The binder covers a surface of an acetyltransferase from Secundilactobacillus oryzae where a beta strand near the N-terminus runs beside a helix. This part of the target offers backbone hydrogen bonds along the strand, a stretch of nonpolar and aromatic side chains, and several charged residues. The binder, a 75-residue miniprotein, pairs its fourth strand with the target's strand and makes further contacts through its first strand, first helix and loops.

Target sequence: MTSQVLGIVLRKTGELIGCVGLYERMQDSGEPDANGRELGYMLSESAWSNGYMTEATAAIIRFAFEELRLERLYASCFEENLASMRILEKNGFQFVGQMTHSPIALFQPGQTEFFFELAFSDWQKSEKH

Starting binder sequence: PLNIFIFEFELEEGDTVDELVEEALSMVEGNYKVLDVSVTQSGNIVVITITAVDPDEEDDGDLILIFIIRMRRRN

Modelled complex:
């Protein structure tokens, strides 16, 4: 089992309003991380209201830990993206660091990116409440 | 919410569709109540669609959650 995408469909209209995916990440050694995945979003603007992305994110997190048996999830968002940050926080992700991109970078120059992680053990404890 | 799990397998020599269905079900039955299973095949691609609900959650929400899972087989 190698790639997973969760599509989010409004039941009433049949509209696909976004997706959440689990993506391969590389370790510092250059090896793929067998026990962790990066979580990312693809959203229409209409998807940001009503808590839909928080609910969908919770569902793919459970799938990642319970079915894929991953040990840790990773995510990031730029500091201006408050909606993404709130989704991550509501799902128990912990801030672990930041990086400011070079002002001459090809991607997102000069912007600050925040990094988050969620360990299986921490997630499991919150689910047992 | 209603969960739809879409498993895509590439059928290889020695595989049977029944074995692939059993593999897909084993990944869902542990945590979900299965409501329906359907199978389609096009050439050597087998798609198994499992409709399921989490028995601990309400199935009256606004969302249908569609998991798309590509399975890699070794041979």
């Amino acid at each position: 089992m190698t790639s997973q995408v969760l599509g989010i469909v409004l039941r009433k209209t049949g509209e696909l309003i976004g997706c959440v995916g689990l993506y391969e990440r590389m370790q510092d050694s250059g090896e793929p991380d067998a026990n962790g995945r990066e979580l990312g979003y693809m959203l229409s603007e209409s998807a940001w209201s009503n808590g839909y992305m928080t609910e969908a994110t919770a569902a793919i997190i459970r799938f990642a830990f319970e079915e894929l048996r991953l040990e840790r999830l990773y995510a990031s968002c730029f500091e201006e993206n408050l909606a993404s940050m709130r989704i991550l926080e509501k799902n128990g992700f912990q801030f672990v660091g930041q990086m400011t991109h070079s002002p001459i970078a090809l991607f997102q120059p000069g912007q600050t990116e925040f990094f988050f992680e969620l360990a299986f053990s921490d997630w499991q404890k919150s689910e047992k409440h | 919410p209603l969960n739809i799990f879409i498993f895509e397998f590439e059928l290889e020599e020695g595989d049977t569709v029944d074995e692939l269905v059993e593999e897909a079900l084993s990944m869902v039955e542990g945590n979900y109540k299965v409501l329906d299973v359907s199978v389609t095949q096009s050439g050597n691609i087998v798609v198994i669609t499992i409709t399921a609900v989490d028995p601990d959650e309400e199935d009256d929400g606004d969302l249908i959650l569609i998991f798309i899972i590509r399975m890699r087989r070794r041979n």

All structures and binding effects here come from computation, not measurement. Each round makes one swap in the parent, the best binder so far.

Problem 1. Binder L63, in the fourth strand, rests against target I8, Y52 and E55. Which is predicted to bind more tightly, the L63->Q variant or the parent?

Solution. The parent, by a wide margin. The variant cannot be placed reliably on the target, so its contacts are unknown. A polar amide is probably a poor substitute for leucine against the nonpolar surfaces of target I8 and Y52.

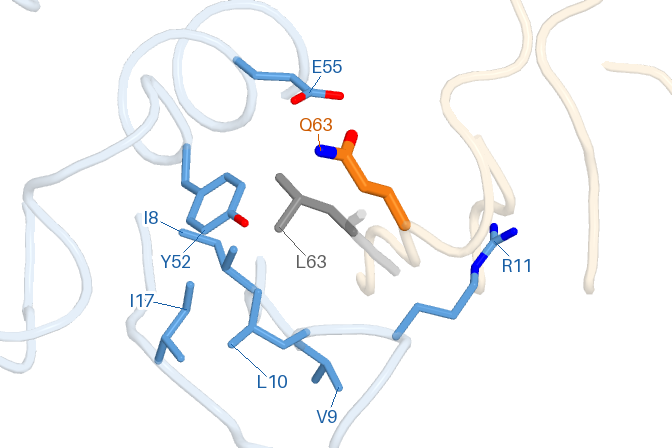
L63->Q, overlaid on the parent's pose near target I8, Y52 and E55, with the old side chain gray, the new one orange and target residues blue. Each close-up shows one of several predicted models, with close polar atoms joined by dashes; the discussion ignores those that don't recur across predictions.

Problem 2. Next along the strand, binder I64 forms a backbone hydrogen bond with target V9 and leans on R11. Is I64->V tolerated without loss of predicted affinity?

Solution. Yes, with essentially no change, so the parent stays. Valine keeps both contacts. Both residues are beta-branched and suit a strand, and isoleucine's extra carbon appears to add little.

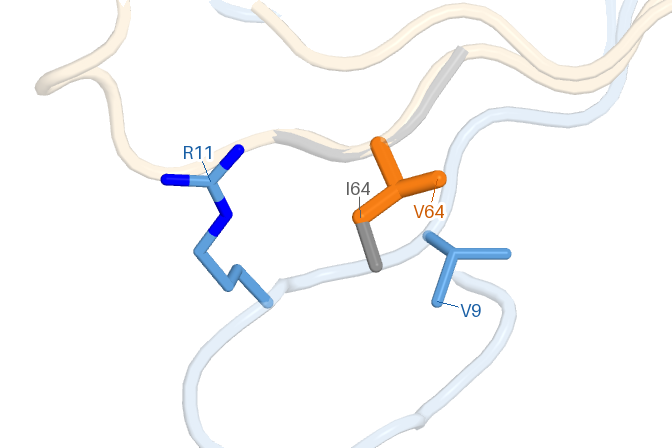
I64->V beside target V9 and R11.

Problem 3. Binder loop residue D59 meets target R11 through a salt bridge and a backbone hydrogen bond. Choose one label for the predicted effect of D59->E: beneficial, detrimental or neutral.

Solution. Neutral. The glutamate has no lasting contact with the target, but binder G61 gains a backbone hydrogen bond to target R11, which may offset the loss.

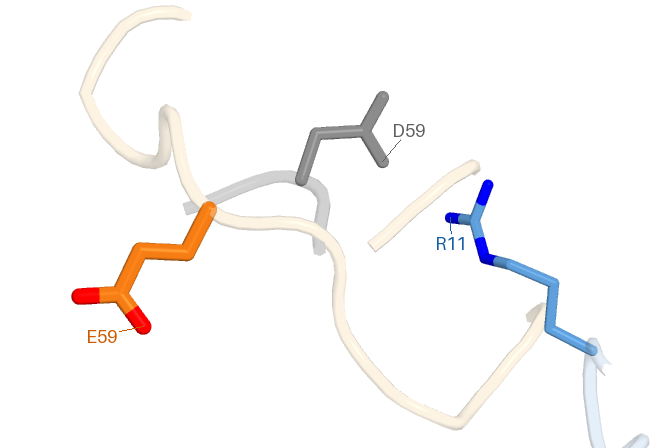
D59->E shown with target R11.

Problem 4. Binder F67, in the fourth strand, lies against target L6 and F63. Compare F67->Y with the parent: which is expected to bind more tightly?

Solution. Neither; they look equivalent. Tyrosine touches the same residues, suggesting that the ring does the work and the added hydroxyl matters little.

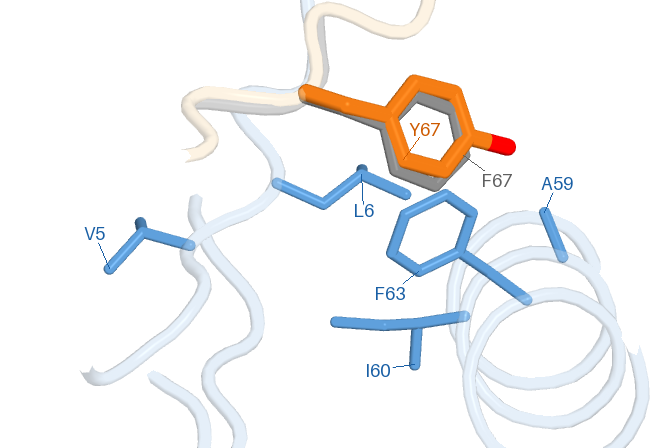
F67->Y near target L6, A59, I60 and F63.

Problem 5. Binder G61, in a loop, only grazes target R11. Can G61->D be made without losing modelled affinity?

Solution. Yes, modelled affinity holds level, and the swap is not kept. The aspartate makes a backbone hydrogen bond to target R11, but its new charge yields no salt bridge.

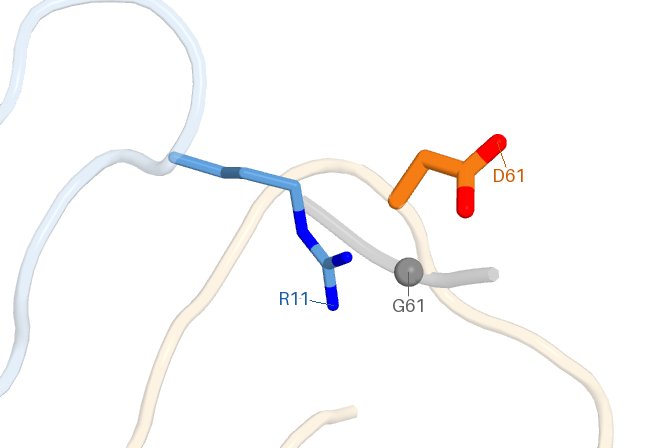
G61->D shown with target R11.

Problem 6. Binder M71, in the loop after the fourth strand, sits against target M1. Is M71->F predicted to be beneficial, detrimental or neutral?

Solution. Neutral. The ring merely brushes target M1 and T2. Since looser contact costs nothing evident, the original packing at the tip of the target chain probably contributes little.

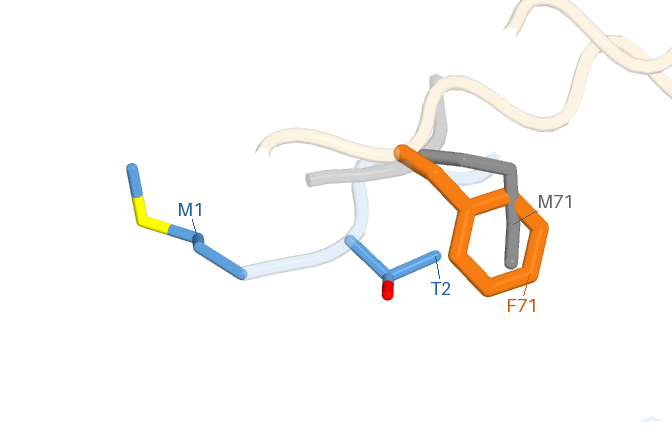
M71->F near target M1 and T2.

Problem 7. Binder loop residue N31 hydrogen-bonds to target E67. Which has the stronger computed binding, N31->D or the parent?

Solution. Neither stands out. The aspartate brings a negative charge close to target E66 and E67, which would ordinarily be unfavorable. The contacts do not explain why no penalty appears.

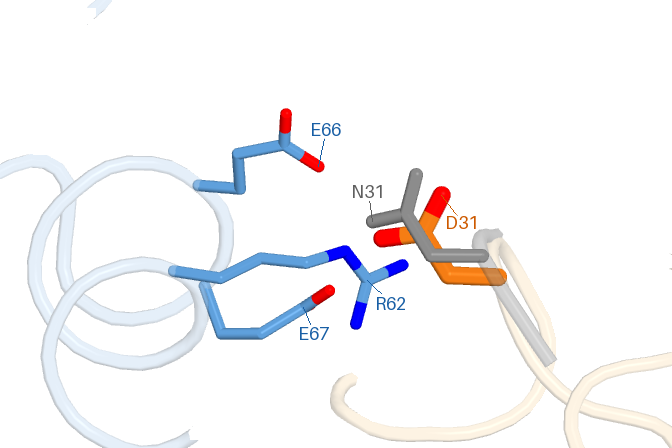
N31->D near target R62, E66 and E67.

Problem 8. Binder D54, also in a loop, forms a salt bridge with target R62. Does predicted affinity survive D54->E?

Solution. Yes, it is about unchanged. The longer glutamate makes only faint contact with target R62, so the bridge seems dispensable, as salt bridges open to water often are.

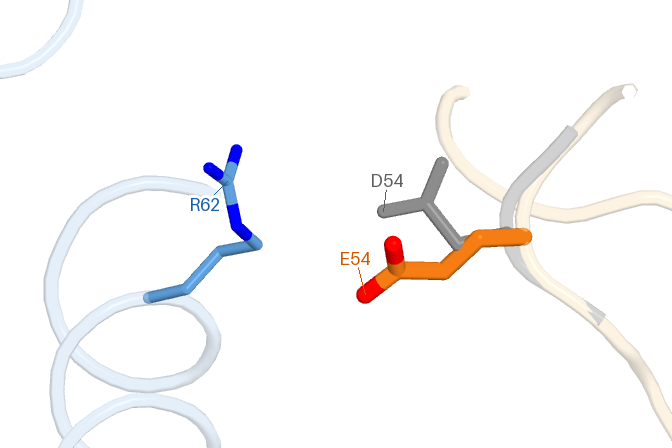
D54->E shown with target R62.

Problem 9. Binder R72, in the C-terminal loop, skims target M1 and T2. Which label fits the prediction for R72->S: beneficial, detrimental or neutral?

Solution. Neutral. Serine settles against target M1 and hydrogen-bonds to its backbone. A chain end may be too mobile for such contacts to be worth much.

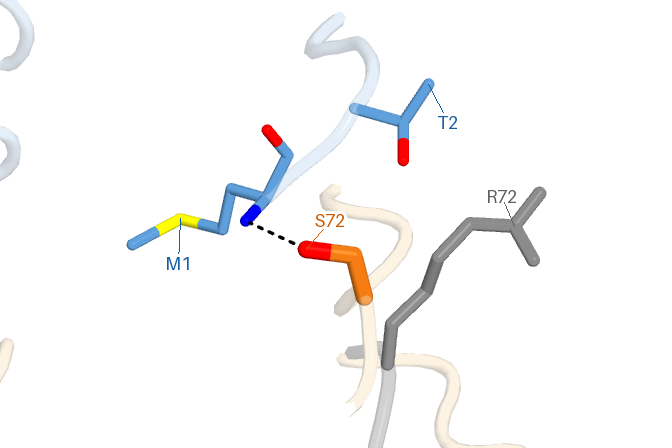
R72->S near target M1 and T2.

Problem 10. Binder loop residue E57 has no consistent contact with the target. Compare E57->D with the parent: which is modelled as the tighter binder?

Solution. They look alike. Aspartate finds no regular partner either, and shortening an unengaged side chain while keeping its charge presumably leaves the interface as it is.

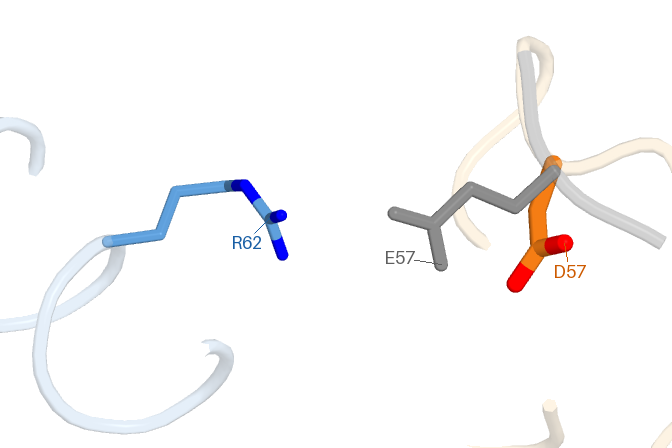
E57->D shown with target R62.

Problem 11. The parent still has R72 in light contact with target M1 and T2. Is the charge reversal R72->E tolerated without loss of expected affinity?

Solution. Yes, with no real change. Glutamate rests against target T2. With arginine, serine and glutamate faring alike, this binder position appears indifferent to charge.

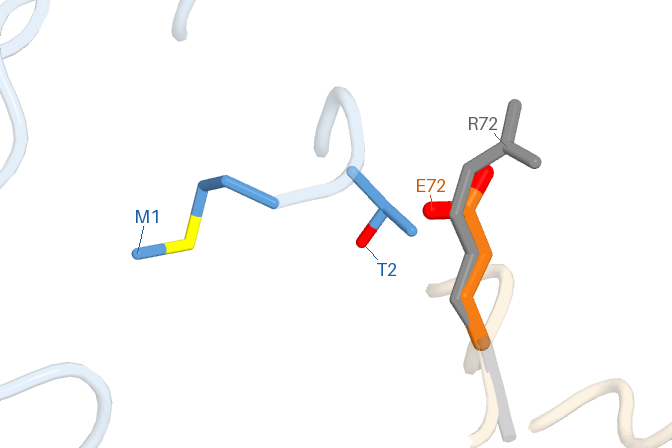
R72->E near target M1 and T2.

Problem 12. Binder M27, in the first helix, lies against target M1. Label the computed effect of M27->H as beneficial, detrimental or neutral.

Solution. Neutral. Histidine also contacts target M1, so in this parent a more polar ring seems able to stand in for methionine.

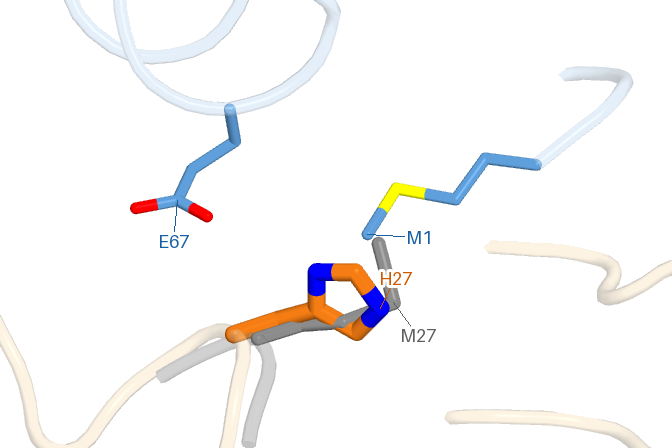
M27->H shown with target M1 and E67.

Problem 13. M27->K puts a positive charge where that same binder methionine meets target M1. Which is predicted to hold the target more tightly, variant or parent?

Solution. Neither. Lysine gives up the packing with target M1 and only just reaches E67, again suggesting that contact with the target's first residue counts for little. The starting design remains the parent.

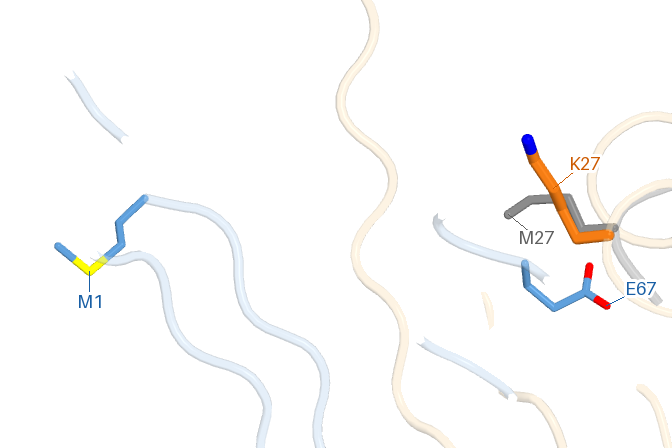
M27->K shown with target M1 and E67.

Problem 14. F67->W enlarges the ring on the binder's fourth strand that contacts target L6 and F63. Is it tolerated without loss of predicted affinity?

Solution. Yes, and predicted affinity even improves, making this variant the parent. Tryptophan keeps target L6 and F63 and also reaches A59 and I60 on the helix. Its double ring probably fills nonpolar space that phenylalanine and tyrosine both leave open.

Other contacts shift too. Binder M27 now lies against target F63 and E67, while binder F5 leaves target F63. The hydrogen bonds from binder N31 to target E67 and from binder D62 to target Y52 are lost.

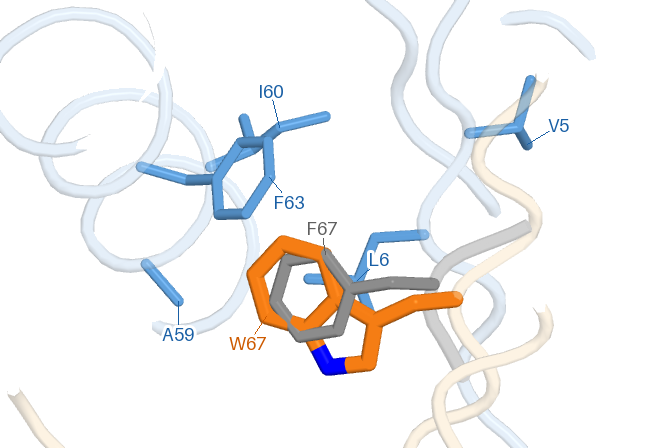
F67->W near target L6, A59, I60 and F63.

Problem 15. In the parent carrying W67, loop residue G61 still makes only glancing contact with target R11. Is G61->D expected to be beneficial, detrimental or neutral here?

Solution. Beneficial, and D61 joins W67 in the parent. The aspartate's contact with target R11 is just as slight, so the contacts do not explain the gain. Attraction to the arginine or a stiffer loop might help, but the same swap is neutral in round 5, so any such effect would have to depend on the W67 background.

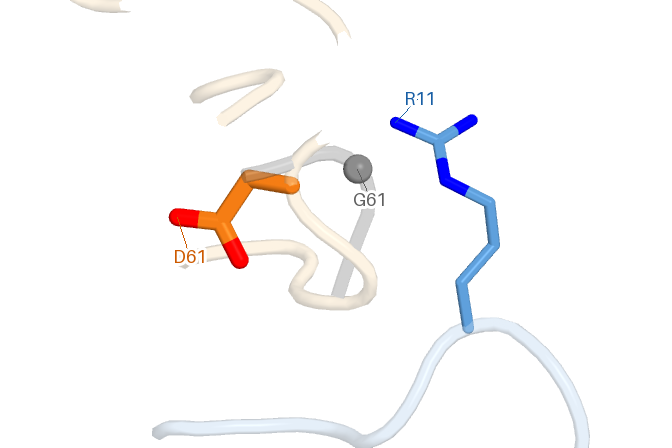
G61->D in the W67 binder, shown with target R11.

Problem 16. Binder loop residue D62 shares a backbone-to-backbone hydrogen bond with target R11. Compare D62->E with the parent: which has the higher computed affinity?

Solution. They come out about equal, and D62 stays. Glutamate preserves the bond, which runs through the main chain and so probably depends little on side-chain length.

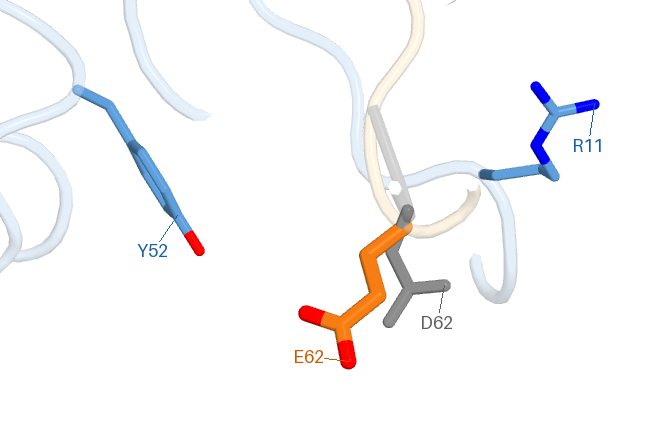
D62->E near target R11 and Y52.

Problem 17. In the current parent, helix residue M27 rests on target F63. Can M27->F be made without sacrificing predicted affinity?

Solution. No, predicted affinity falls. Phenylalanine contacts target F63 and E67, and binder N31 regains its hydrogen bond to target E67, so the contacts alone do not account for the loss. A rigid ring may fit here less comfortably than flexible methionine.

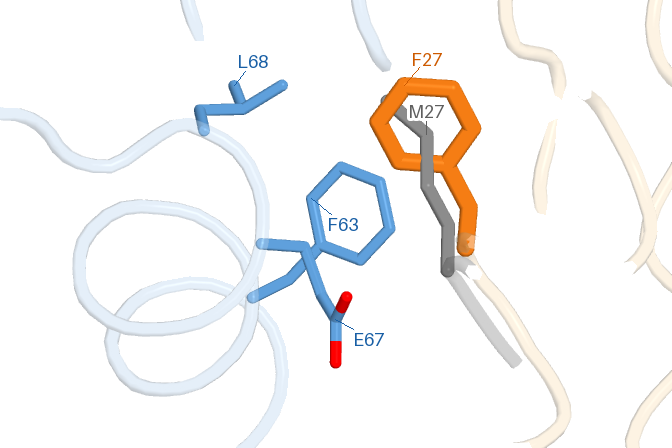
M27->F near target F63, E67 and L68.

Problem 18. Binder M27 remains against target F63, with W67 and D61 in place. Choose a label for the modelled effect of M27->K: beneficial, detrimental or neutral.

Solution. Detrimental, so methionine stays. Lysine lies against target F63 and hydrogen-bonds to the backbone of E67. Unlike in round 13, where the swap is neutral, this position now engages the target's aromatic ring, and partly shielding a charge from water there may cost more than the bond repays.

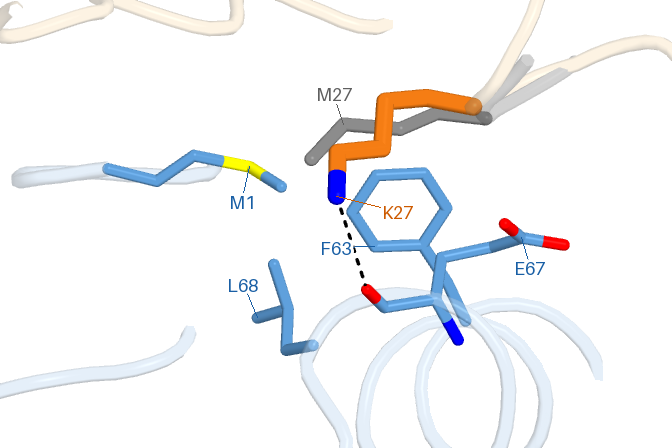
M27->K shown with target M1, F63, E67 and L68.

Problem 19. Binder L65, in the fourth strand, contacts target I8. Which is predicted to bind more tightly, the L65->W variant or the parent?

Solution. The L65->W variant, which becomes the parent. Tryptophan retains target I8 and adds L6, E55, A56 and A59. The broad ring likely helps by spanning from the target's strand to its helix, where the small alanines leave room for it.

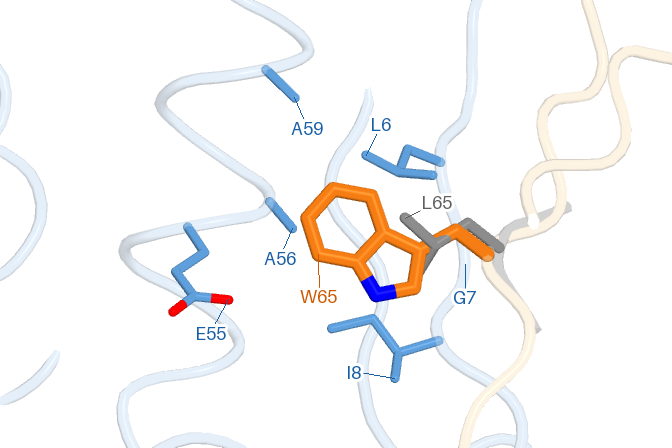
L65->W near target L6, I8, E55, A56 and A59.

The best design overall carries G61->D/L65->W/F67->W. It is predicted to bind far better than the starting design, and its interface is modelled with confidence.

Final binder sequence: PLNIFIFEFELEEGDTVDELVEEALSMVEGNYKVLDVSVTQSGNIVVITITAVDPDEEDDDDLIWIWIIRMRRRN

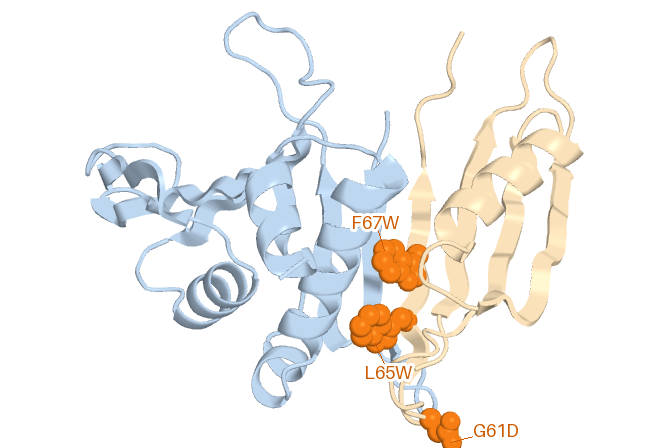
The whole final complex, with the target pale blue, the binder pale orange and the side chains of G61->D/L65->W/F67->W as orange spheres.

The predictions favor a binder that pairs a strand with the target's and reaches from it onto the neighboring helix. In the final model, binder D62, I64, I66, I68 and R70 form backbone hydrogen bonds with target R11, V9, G7, V5 and S3, respectively. Conservative swaps at binder positions 62 and 64 leave their bonds intact.

The clearest side-chain preferences lie at binder positions 63, 65 and 67, along one face of the strand. Position 63 favors nonpolar leucine over glutamine against target I8 and Y52. Positions 65 and 67 each favor tryptophan, together covering target L6, I8, A56, A59, I60 and F63. With W67 present, the predictions also favor aspartate over glycine at binder position 61, near target R11, and flexible, uncharged methionine at binder position 27, against target F63.

The swaps to avoid are a polar amide at binder position 63, and lysine or phenylalanine at position 27 once it rests on the target's helix. Adjusting contacts with target M1 and T2, or exchanging aspartate and glutamate in the binder's loops, makes little predicted difference. Above all, the predictions favor large nonpolar side chains that fill the space between the target's strand and helix.